# Side-chain swaps in a minibinder against a DUF192 domain-containing protein

A phenylalanine on a surface loop marks this site on the target, a DUF192 domain-containing protein from Actinomycetota. Two helices of an 83-residue minibinder gather around its ring. All structures and binding changes described here are computational predictions, with no measurement behind them.

Target sequence: MSVPGATAPAPTVTSTEPPAPSTTSTTLAPEPATGDVEGFEIIEIEIDGERMSVAVADTPDLRQQGLMFVEDLGDLGGMLFDFGAESQGGFWMKNTLIPLDIAFFDGEGALVAMIGMVPCEADPCPTYDPGVSYSYAIEVPAGDFADLPDDARLGF

Starting binder: NKEVKKKVKKILEKIRKLFKNNESKRLLFNNLFKLILRRLEKDEKGESYEEVKEYIRRSFSSIFKDFEKIKDKKEEILKILDQ

Computed backbone of the complex, before any changes:
Amino acid sequence: MSVPGATAPAPTVTSTEPPAPSTTSTTLAPEPATGDVEGFEIIEIEIDGERMSVAVADTPDLRQQGLMFVEDLGDLGGMLFDFGAESQGGFWMKNTLIPLDIAFFDGEGALVAMIGMVPCEADPCPTYDPGVSYSYAIEVPAGDFADLPDDARLGF
Amino acid sequence: NKEVKKKVKKILEKIRKLFKNNESKRLLFNNLFKLILRRLEKDEKGESYEEVKEYIRRSFSSIFKDFEKIKDKKEEILKILDQ
């Protein structure tokens, strides 16, 4: 059974990038400062009507790295974890130095859970599991989602 | 302490070379290395070379538990840190 398409779905959503696939825009506008976050694709997203620049973790290795050893996000609002499909499971804060809020969204962009997380520098680190399926998770500095309403939506 | 900074930069560069052809792991370690060098630039109390090596050792031990693809580099990194 050819399951959820072994190839990344990213090419199918490139309608907003007429000349180049997979990236949002870096041609003429200055790129945001990424602080300690290097080597991730940077895109703009919208959450509850507010636009922000985020690093994208869309492979297993990038998602496992996350924000490990990051103290300074520069101009980034956070990190988007893109699973490419409906997923389950928790996150942890191993080797993560700053406190974060994480918001989980389904494949249609509806907020399905939000959890506050604290740094963890020594095993064992707790797992923060929303208990529901999601397609995206977004980590931001703790407090940045304090006023996020329950009907917030993720957009690209 | 300039001598500690010089020694630390040397061992970080040796470790960096081990991951020359593995971009995702190189990026992860660049974050760790920037953190270490930032601490040394502050130079408030002058951490000893041994204290910095122990922090590096602990950080890599933690990483090795979670990243199967880099376990084969563990012995090489530990040899570098024991210099």

Target Phe69 initially meets binder Leu28, Asn31 and Leu32 from helix 2, and Ser59 and Ile63 from helix 3. Around this patch, basic binder residues pair with target Asp36, Glu38, Asp61, Glu71 and Asp123. Each candidate makes one swap in the parent, the best design so far, and is compared with it.

(1) Asp66→Phe, in binder helix 3, is predicted to diminish binding. The aspartate forms a salt bridge with target Lys94 and a backbone hydrogen bond with target Gln64. With phenylalanine, the binder cannot be placed reliably, so its contacts are unknown. The large, rigid ring may fit too poorly to repay the loss of the charge pair.

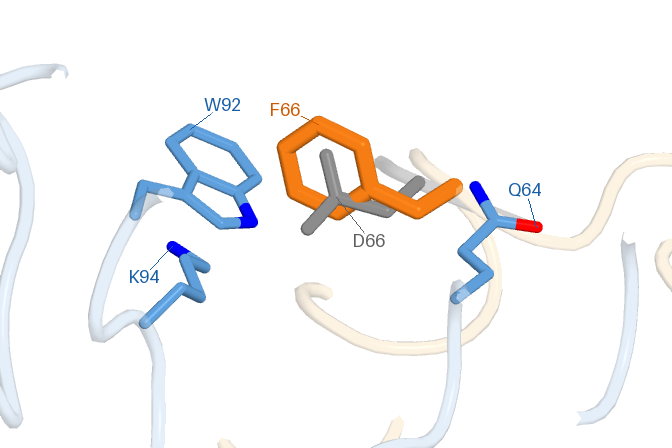
Asp66→Phe, with the old side chain in gray, the new one in orange, and target Gln64, Trp92 and Lys94 in blue. Only one of the repeated predictions is pictured each time, with dashes for its possible hydrogen bonds; the text follows the consensus of the predictions, so the two can differ.

(2) With Leu35→Ala, in helix 2, predicted affinity rises. Leucine rests against target Glu71 and Leu97, whereas alanine only grazes those two and Phe69. Elsewhere, binder Lys34 gains a salt bridge to target Asp36, and binder Asp66 and Phe67 settle against target Gln64 and Gln65, respectively. A smaller side chain may let both helices seat better. This candidate becomes the parent.

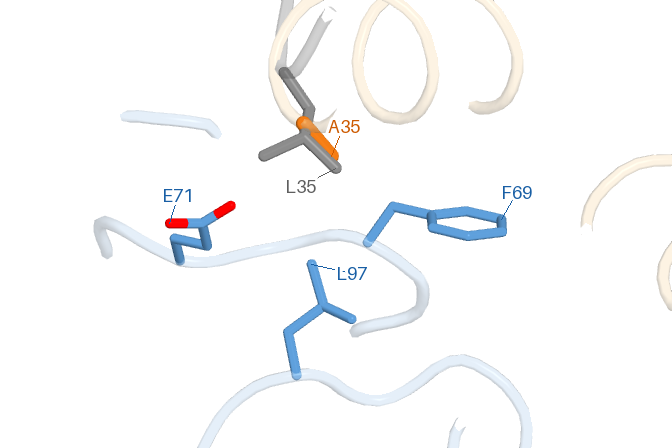
Leu35→Ala beside target Phe69, Glu71 and Leu97.

(3) Ala35→Asp, at the same position, makes predicted affinity fall sharply. Alanine's light touch on target Phe69, Glu71 and Leu97 gives way to an uncertain binding arrangement. A carboxylate probably suits this spot badly, since it would have to shed water beside two hydrophobic side chains while facing another acid. Ala35 stays.

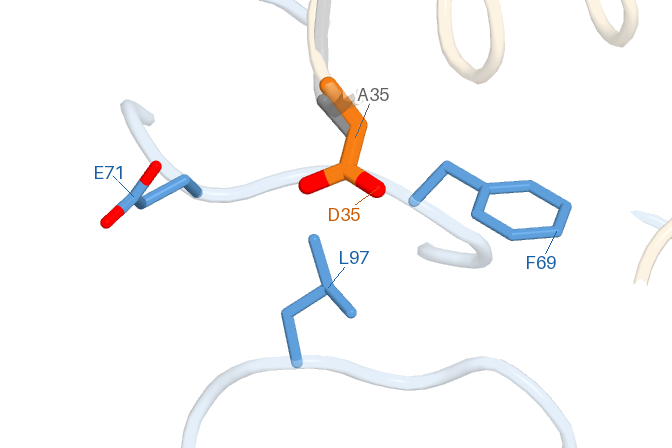
Ala35→Asp with target Phe69, Glu71 and Leu97.

(4) Ser59→Glu, in helix 3, is expected to diminish binding. The small serine lies against target Phe69, and the glutamate version yields no dependable model of the complex. A longer, charged side chain is plausibly hard to accommodate next to the aromatic ring, and the parent keeps its serine.

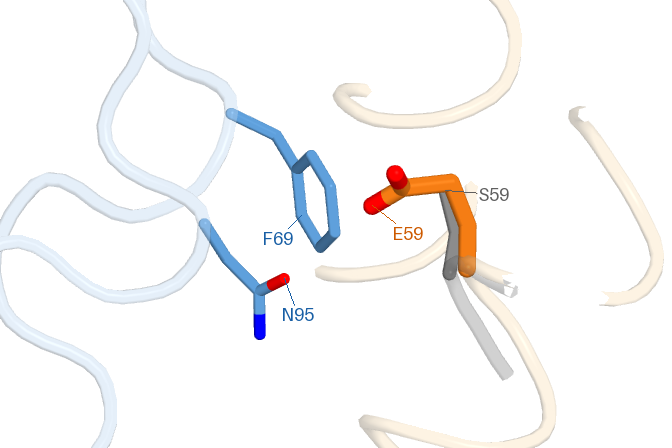
Ser59→Glu near target Phe69 and Asn95.

(5) Ser62→Asp, in helix 3, leaves predicted affinity about level. Serine makes a backbone hydrogen bond with target Lys94 and a hydrogen bond with Asn95. Aspartate trades these for packing and a salt bridge with Lys94, but sits close to the negative target Asp123, and binder Asp66 stops packing against Lys94. Gains and costs seem to cancel, and the swap is not kept.

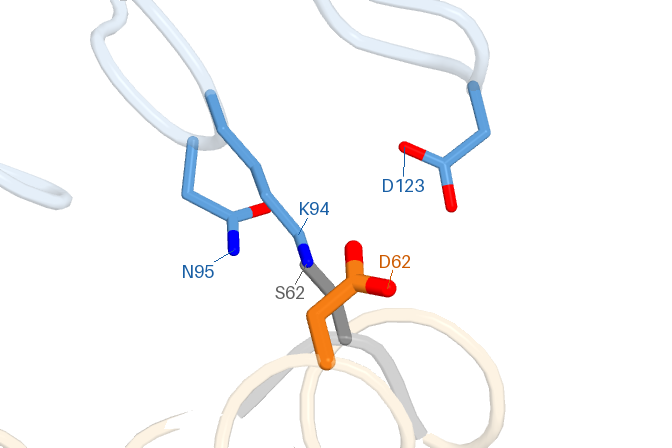
Ser62→Asp among target Lys94, Asn95 and Asp123.

(6) After Lys65→Arg, also in helix 3, predicted affinity falls. Both side chains form a salt bridge with target Asp123, but binder Phe67 loses its contact with target Gln65. The broader guanidinium group may preserve the charge pair at the price of shifting nearby packing. Lys65 remains.

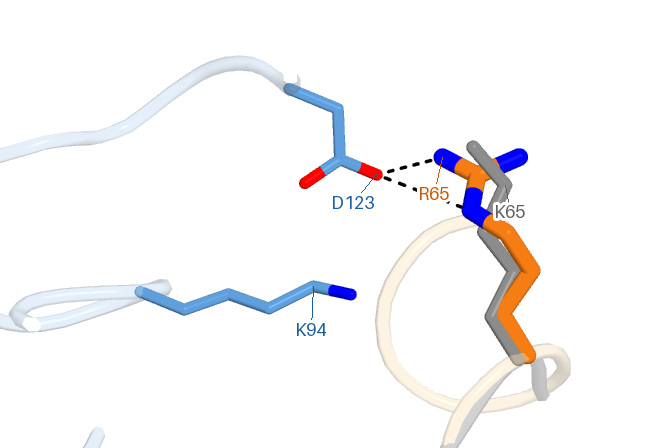
Lys65→Arg near target Lys94 and Asp123, with the old binder superimposed on the new pose.

(7) Ile63→Val, in helix 3, makes little difference to predicted binding. Valine is one carbon smaller, yet it still reaches target Phe69 as isoleucine does. Either branched hydrophobic side chain appears able to cover this part of the ring. The parent retains isoleucine.

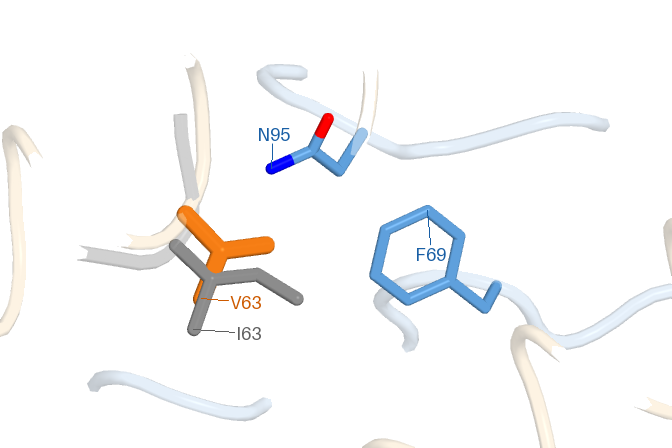
Ile63→Val beside target Phe69 and Asn95.

(8) Asp66→Leu is predicted to boost binding. This helix 3 position gives up its salt bridge with target Lys94, keeps the backbone hydrogen bond with Gln64, and now nestles against target Met68 and Trp92. Binder Tyr55 also gains a hydrogen bond to target Glu121. Hydrophobic contact apparently outweighs the charge pair, provided the shape fits, as the bulkier phenylalanine's may not. Leu66 joins Ala35 in the parent.

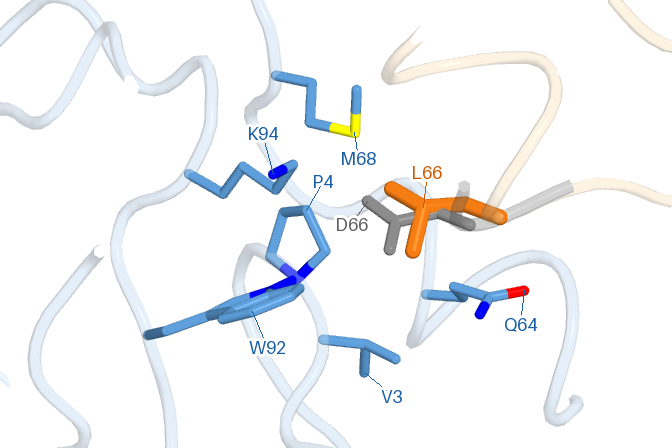
Asp66→Leu with target Val3, Pro4, Gln64, Met68, Trp92 and Lys94.

(9) With Arg58→Lys, in helix 3, predicted affinity falls. The positive charge is preserved, and neither side chain holds a lasting contact with the target in this comparison, so the contacts do not explain the loss. Arg58 stays.

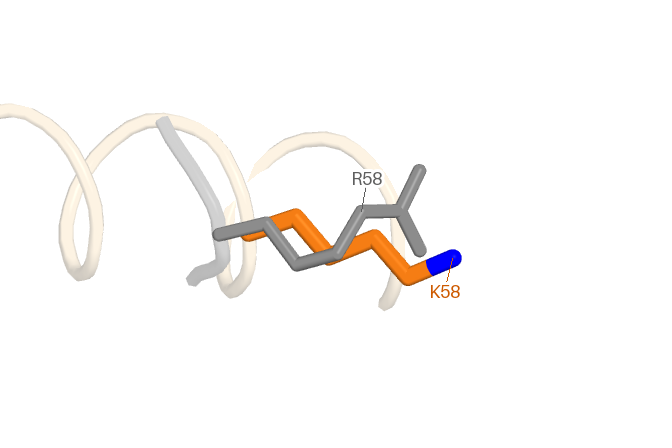
Arg58→Lys, with no target residue near enough to draw.

(10) Leu40→Val, in helix 2, boosts computed binding. Neither residue engages the target consistently. Elsewhere, binder Lys42 gains a salt bridge with target Glu71, while the hydrogen bond from binder Tyr55 to target Glu121 disappears. The benefit is presumably indirect, perhaps through a small adjustment in how the helix sits. Val40 is carried forward.

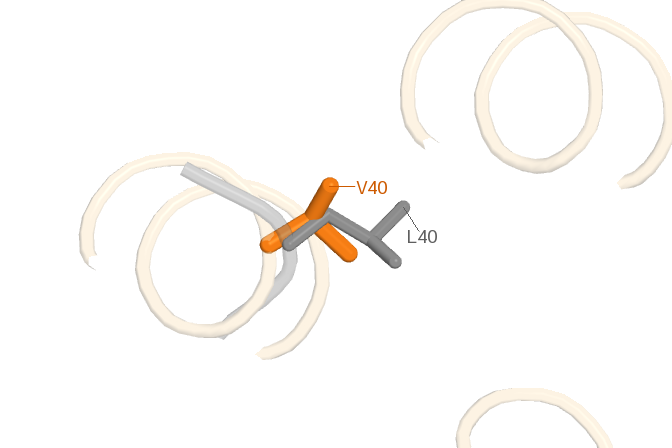
Leu40→Val, with no target residue within drawing range.

(11) Ala35→Asp, now in the parent carrying Val40 and Leu66, is predicted to diminish binding greatly. Alanine again brushes target Phe69, Glu71 and Leu97, and aspartate again leaves the binder without a trustworthy placement. The same result in two backgrounds suggests a local mismatch between the acid and its surroundings. The parent is unchanged.

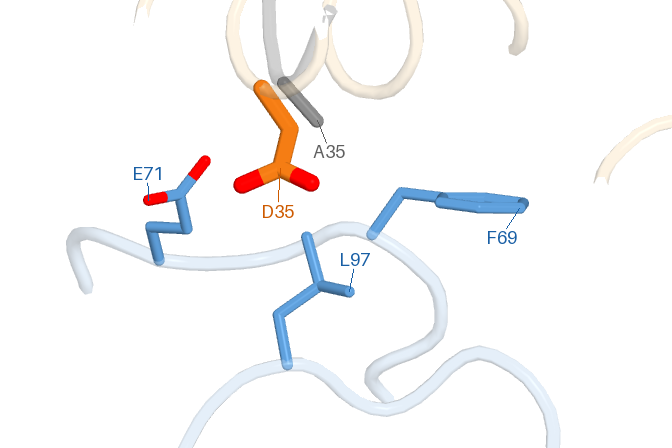
Ala35→Asp near target Phe69, Glu71 and Leu97, with the variant superimposed on the earlier design's pose.

(12) Lys25→Glu, in the loop before helix 2, sends predicted affinity steeply down. Lysine forms a salt bridge with target Asp61 and a hydrogen bond with Gln65, while glutamate keeps neither and may be repelled by Asp61. Binder Lys69 picks up a bridge to that aspartate, evidently without making up the loss. The swap is dropped.

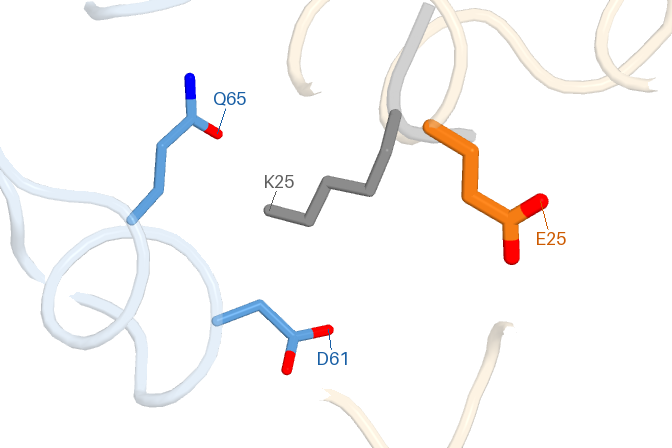
Lys25→Glu opposite target Asp61 and Gln65.

(13) With Leu28→Phe, in helix 2, predicted affinity falls a long way. Both residues lie against target Gln65 and Phe69, but binder Lys25 loses its bridge to target Asp61, and binder Leu27 comes away from target Glu38. The larger ring may wedge its neighbours off their partners even while keeping its own. Leu28 is retained.

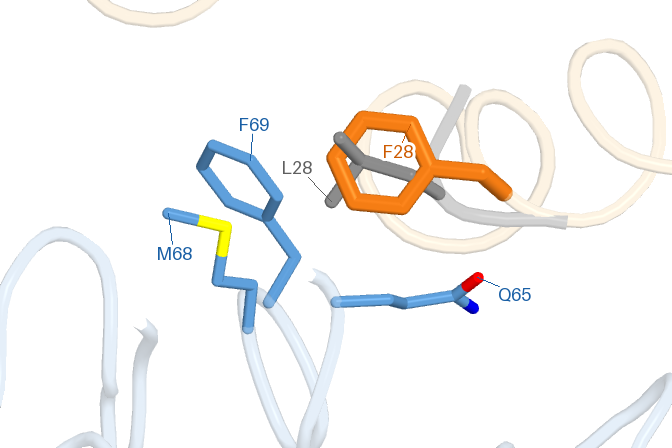
Leu28→Phe by target Gln65, Met68 and Phe69, with the old binder overlaid on the new pose.

(14) Lys34→Tyr, in helix 2, is expected to diminish binding severely. Lysine pairs with two target acids, Asp36 and Glu38, and a neutral tyrosine cannot replace those salt bridges. Their loss is the likely cause, although the new complex is too uncertain for its contacts to be read. Lys34 stays.

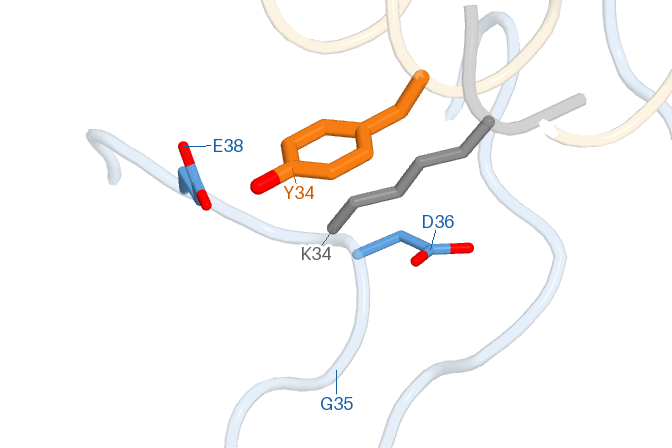
Lys34→Tyr alongside target Gly35, Asp36 and Glu38.

(15) Lys25→Asn lowers predicted affinity. The loop residue loses its links to target Asp61 and Gln65, and binder Lys69 again pairs with Asp61. The decline is milder than with glutamate, consistent with one cost for removing the long, positive side chain and another for reversing its charge. The parent keeps lysine.

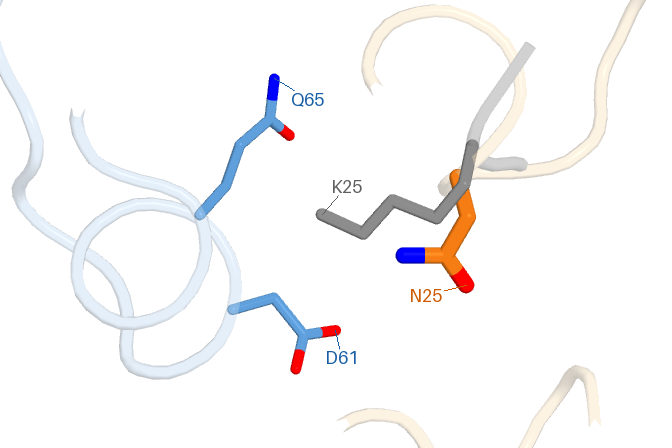
Lys25→Asn with target Asp61 and Gln65.

(16) Ser62→Asp, tried in the current parent, is predicted to boost binding. Aspartate retains serine's hydrogen bond to target Asn95 and adds a salt bridge with Lys94, though binder Leu66 loses contact with target Trp92. This swap was neutral in candidate 5, before Val40 and Leu66 arrived. Removing binder Asp66 may have freed Lys94 for a new partner, but no candidate separates that effect from Val40's. Asp62 enters the parent.

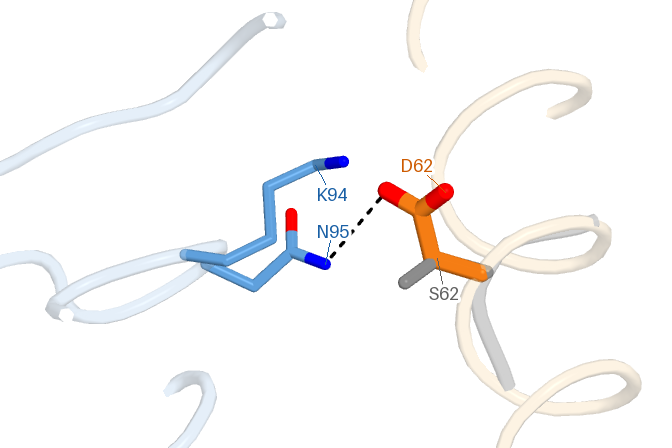
Ser62→Asp near target Lys94 and Asn95, with the old binder aligned to the new pose.

(17) After Ile11→Leu, in helix 1, predicted affinity is essentially unchanged. Neither isomer makes a persistent contact with the target, and exchanging similar hydrophobic residues away from the interface probably disturbs little. Ile11 remains.

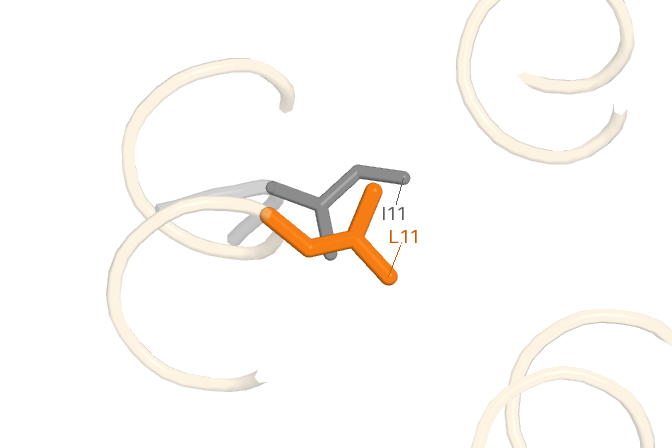
Ile11→Leu, with no target residue close enough to show.

(18) Asn31→Met, in helix 2, brings a large fall in predicted affinity. Asparagine hydrogen-bonds to the backbone of target Asp36 and fits against Asp36 and Phe69. Methionine only skims these and nearby residues. Binder Asp62 gains packing against target Lys94, but the bridges from binder Lys25 to target Asp61 and binder Lys34 to target Asp36 vanish. The short amide may hold the helix in register, and it stays.

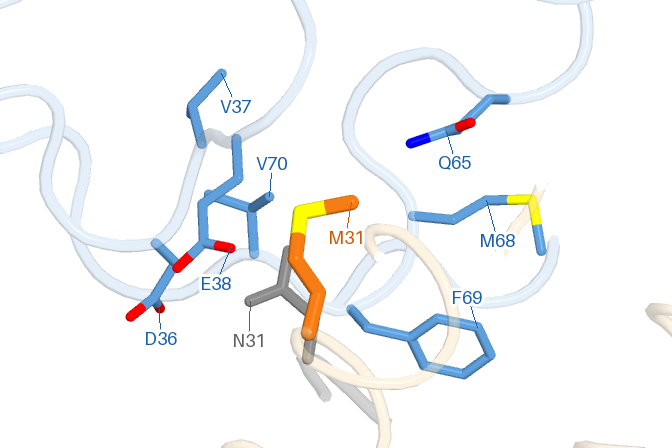
Asn31→Met among target Asp36, Val37, Glu38, Gln65, Met68, Phe69 and Val70.

(19) Tyr55→Ile, in helix 3, leaves modelled binding about where it was. Tyrosine lightly touches target Phe69 and Leu97, while isoleucine finds no regular partner. Binder Leu28 gains contact with Phe69 as binder Ala35 loses it, and binder Lys42 lets go of target Glu71. The tyrosine ring seems to contribute little overall, and the swap is not adopted.

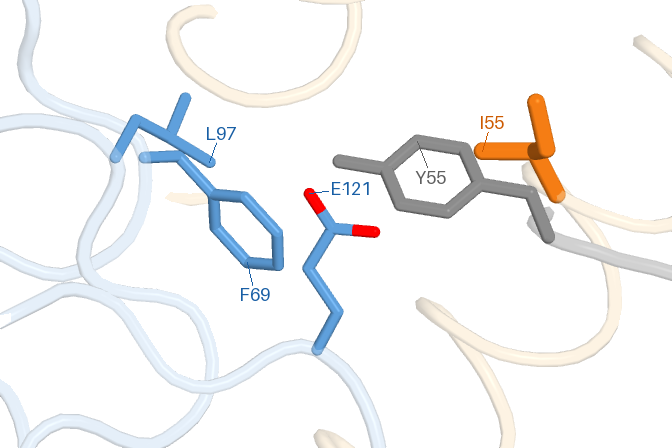
Tyr55→Ile near target Phe69, Leu97 and Glu121.

The best design is candidate 16, which combines Leu35→Ala, Leu40→Val, Ser62→Asp and Asp66→Leu. Its predicted affinity is far above that of the starting binder, and its interface is modelled with confidence.

Final binder: NKEVKKKVKKILEKIRKLFKNNESKRLLFNNLFKAILRRVEKDEKGESYEEVKEYIRRSFSDIFKLFEKIKDKKEEILKILDQ

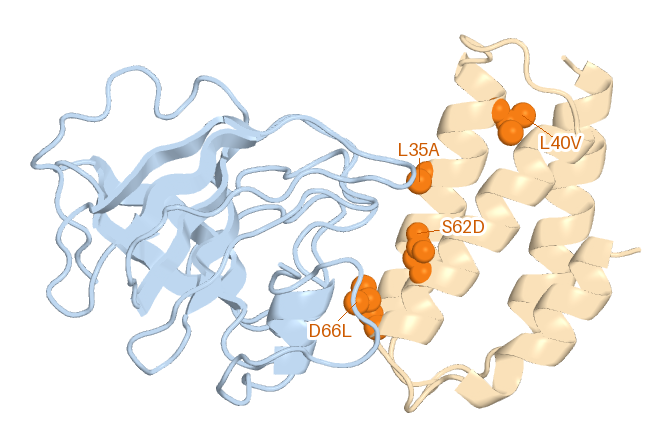
The whole final complex, with the target in pale blue, the binder in pale orange, and side chains that differ from the start as orange spheres.

Against this target, the predictions favor modestly sized, uncharged side chains around Phe69. Binder Asn31, Leu32, Ala35, Ser59 and Ile63 surround the ring, with Asn31 also supplying a hydrogen bond to the target backbone. Position 35 does best with the small alanine, and position 63 accepts valine as well as isoleucine. Leucine is preferred to phenylalanine both at binder position 28, against target Gln65, and at 66, against target Met68. Binder Leu27 and Phe67 extend the packing, though neither is varied here.

At the rim, the predictions favor complementary charge. Binder Lys25 pairs with target Asp61, and binder Lys34 with target Asp36. Binder Arg38, Arg39 and Lys42, whose roles are untested, add bridges to the target acids Asp36, Glu71 and Glu121. Aspartate at binder position 62 suits target Lys94 and Asn95, with a benefit seen only once Val40 and Leu66 are present.

The changes to avoid, by these predictions, are acids at binder positions 35 and 59, aromatic bulk at 28 and 66, methionine in place of the amide at 31, and loss of the positive charge at 25 or 34. Even conservative swaps deserve a check, since the models prefer lysine to arginine at 65, arginine to lysine at 58, and valine to leucine at 40.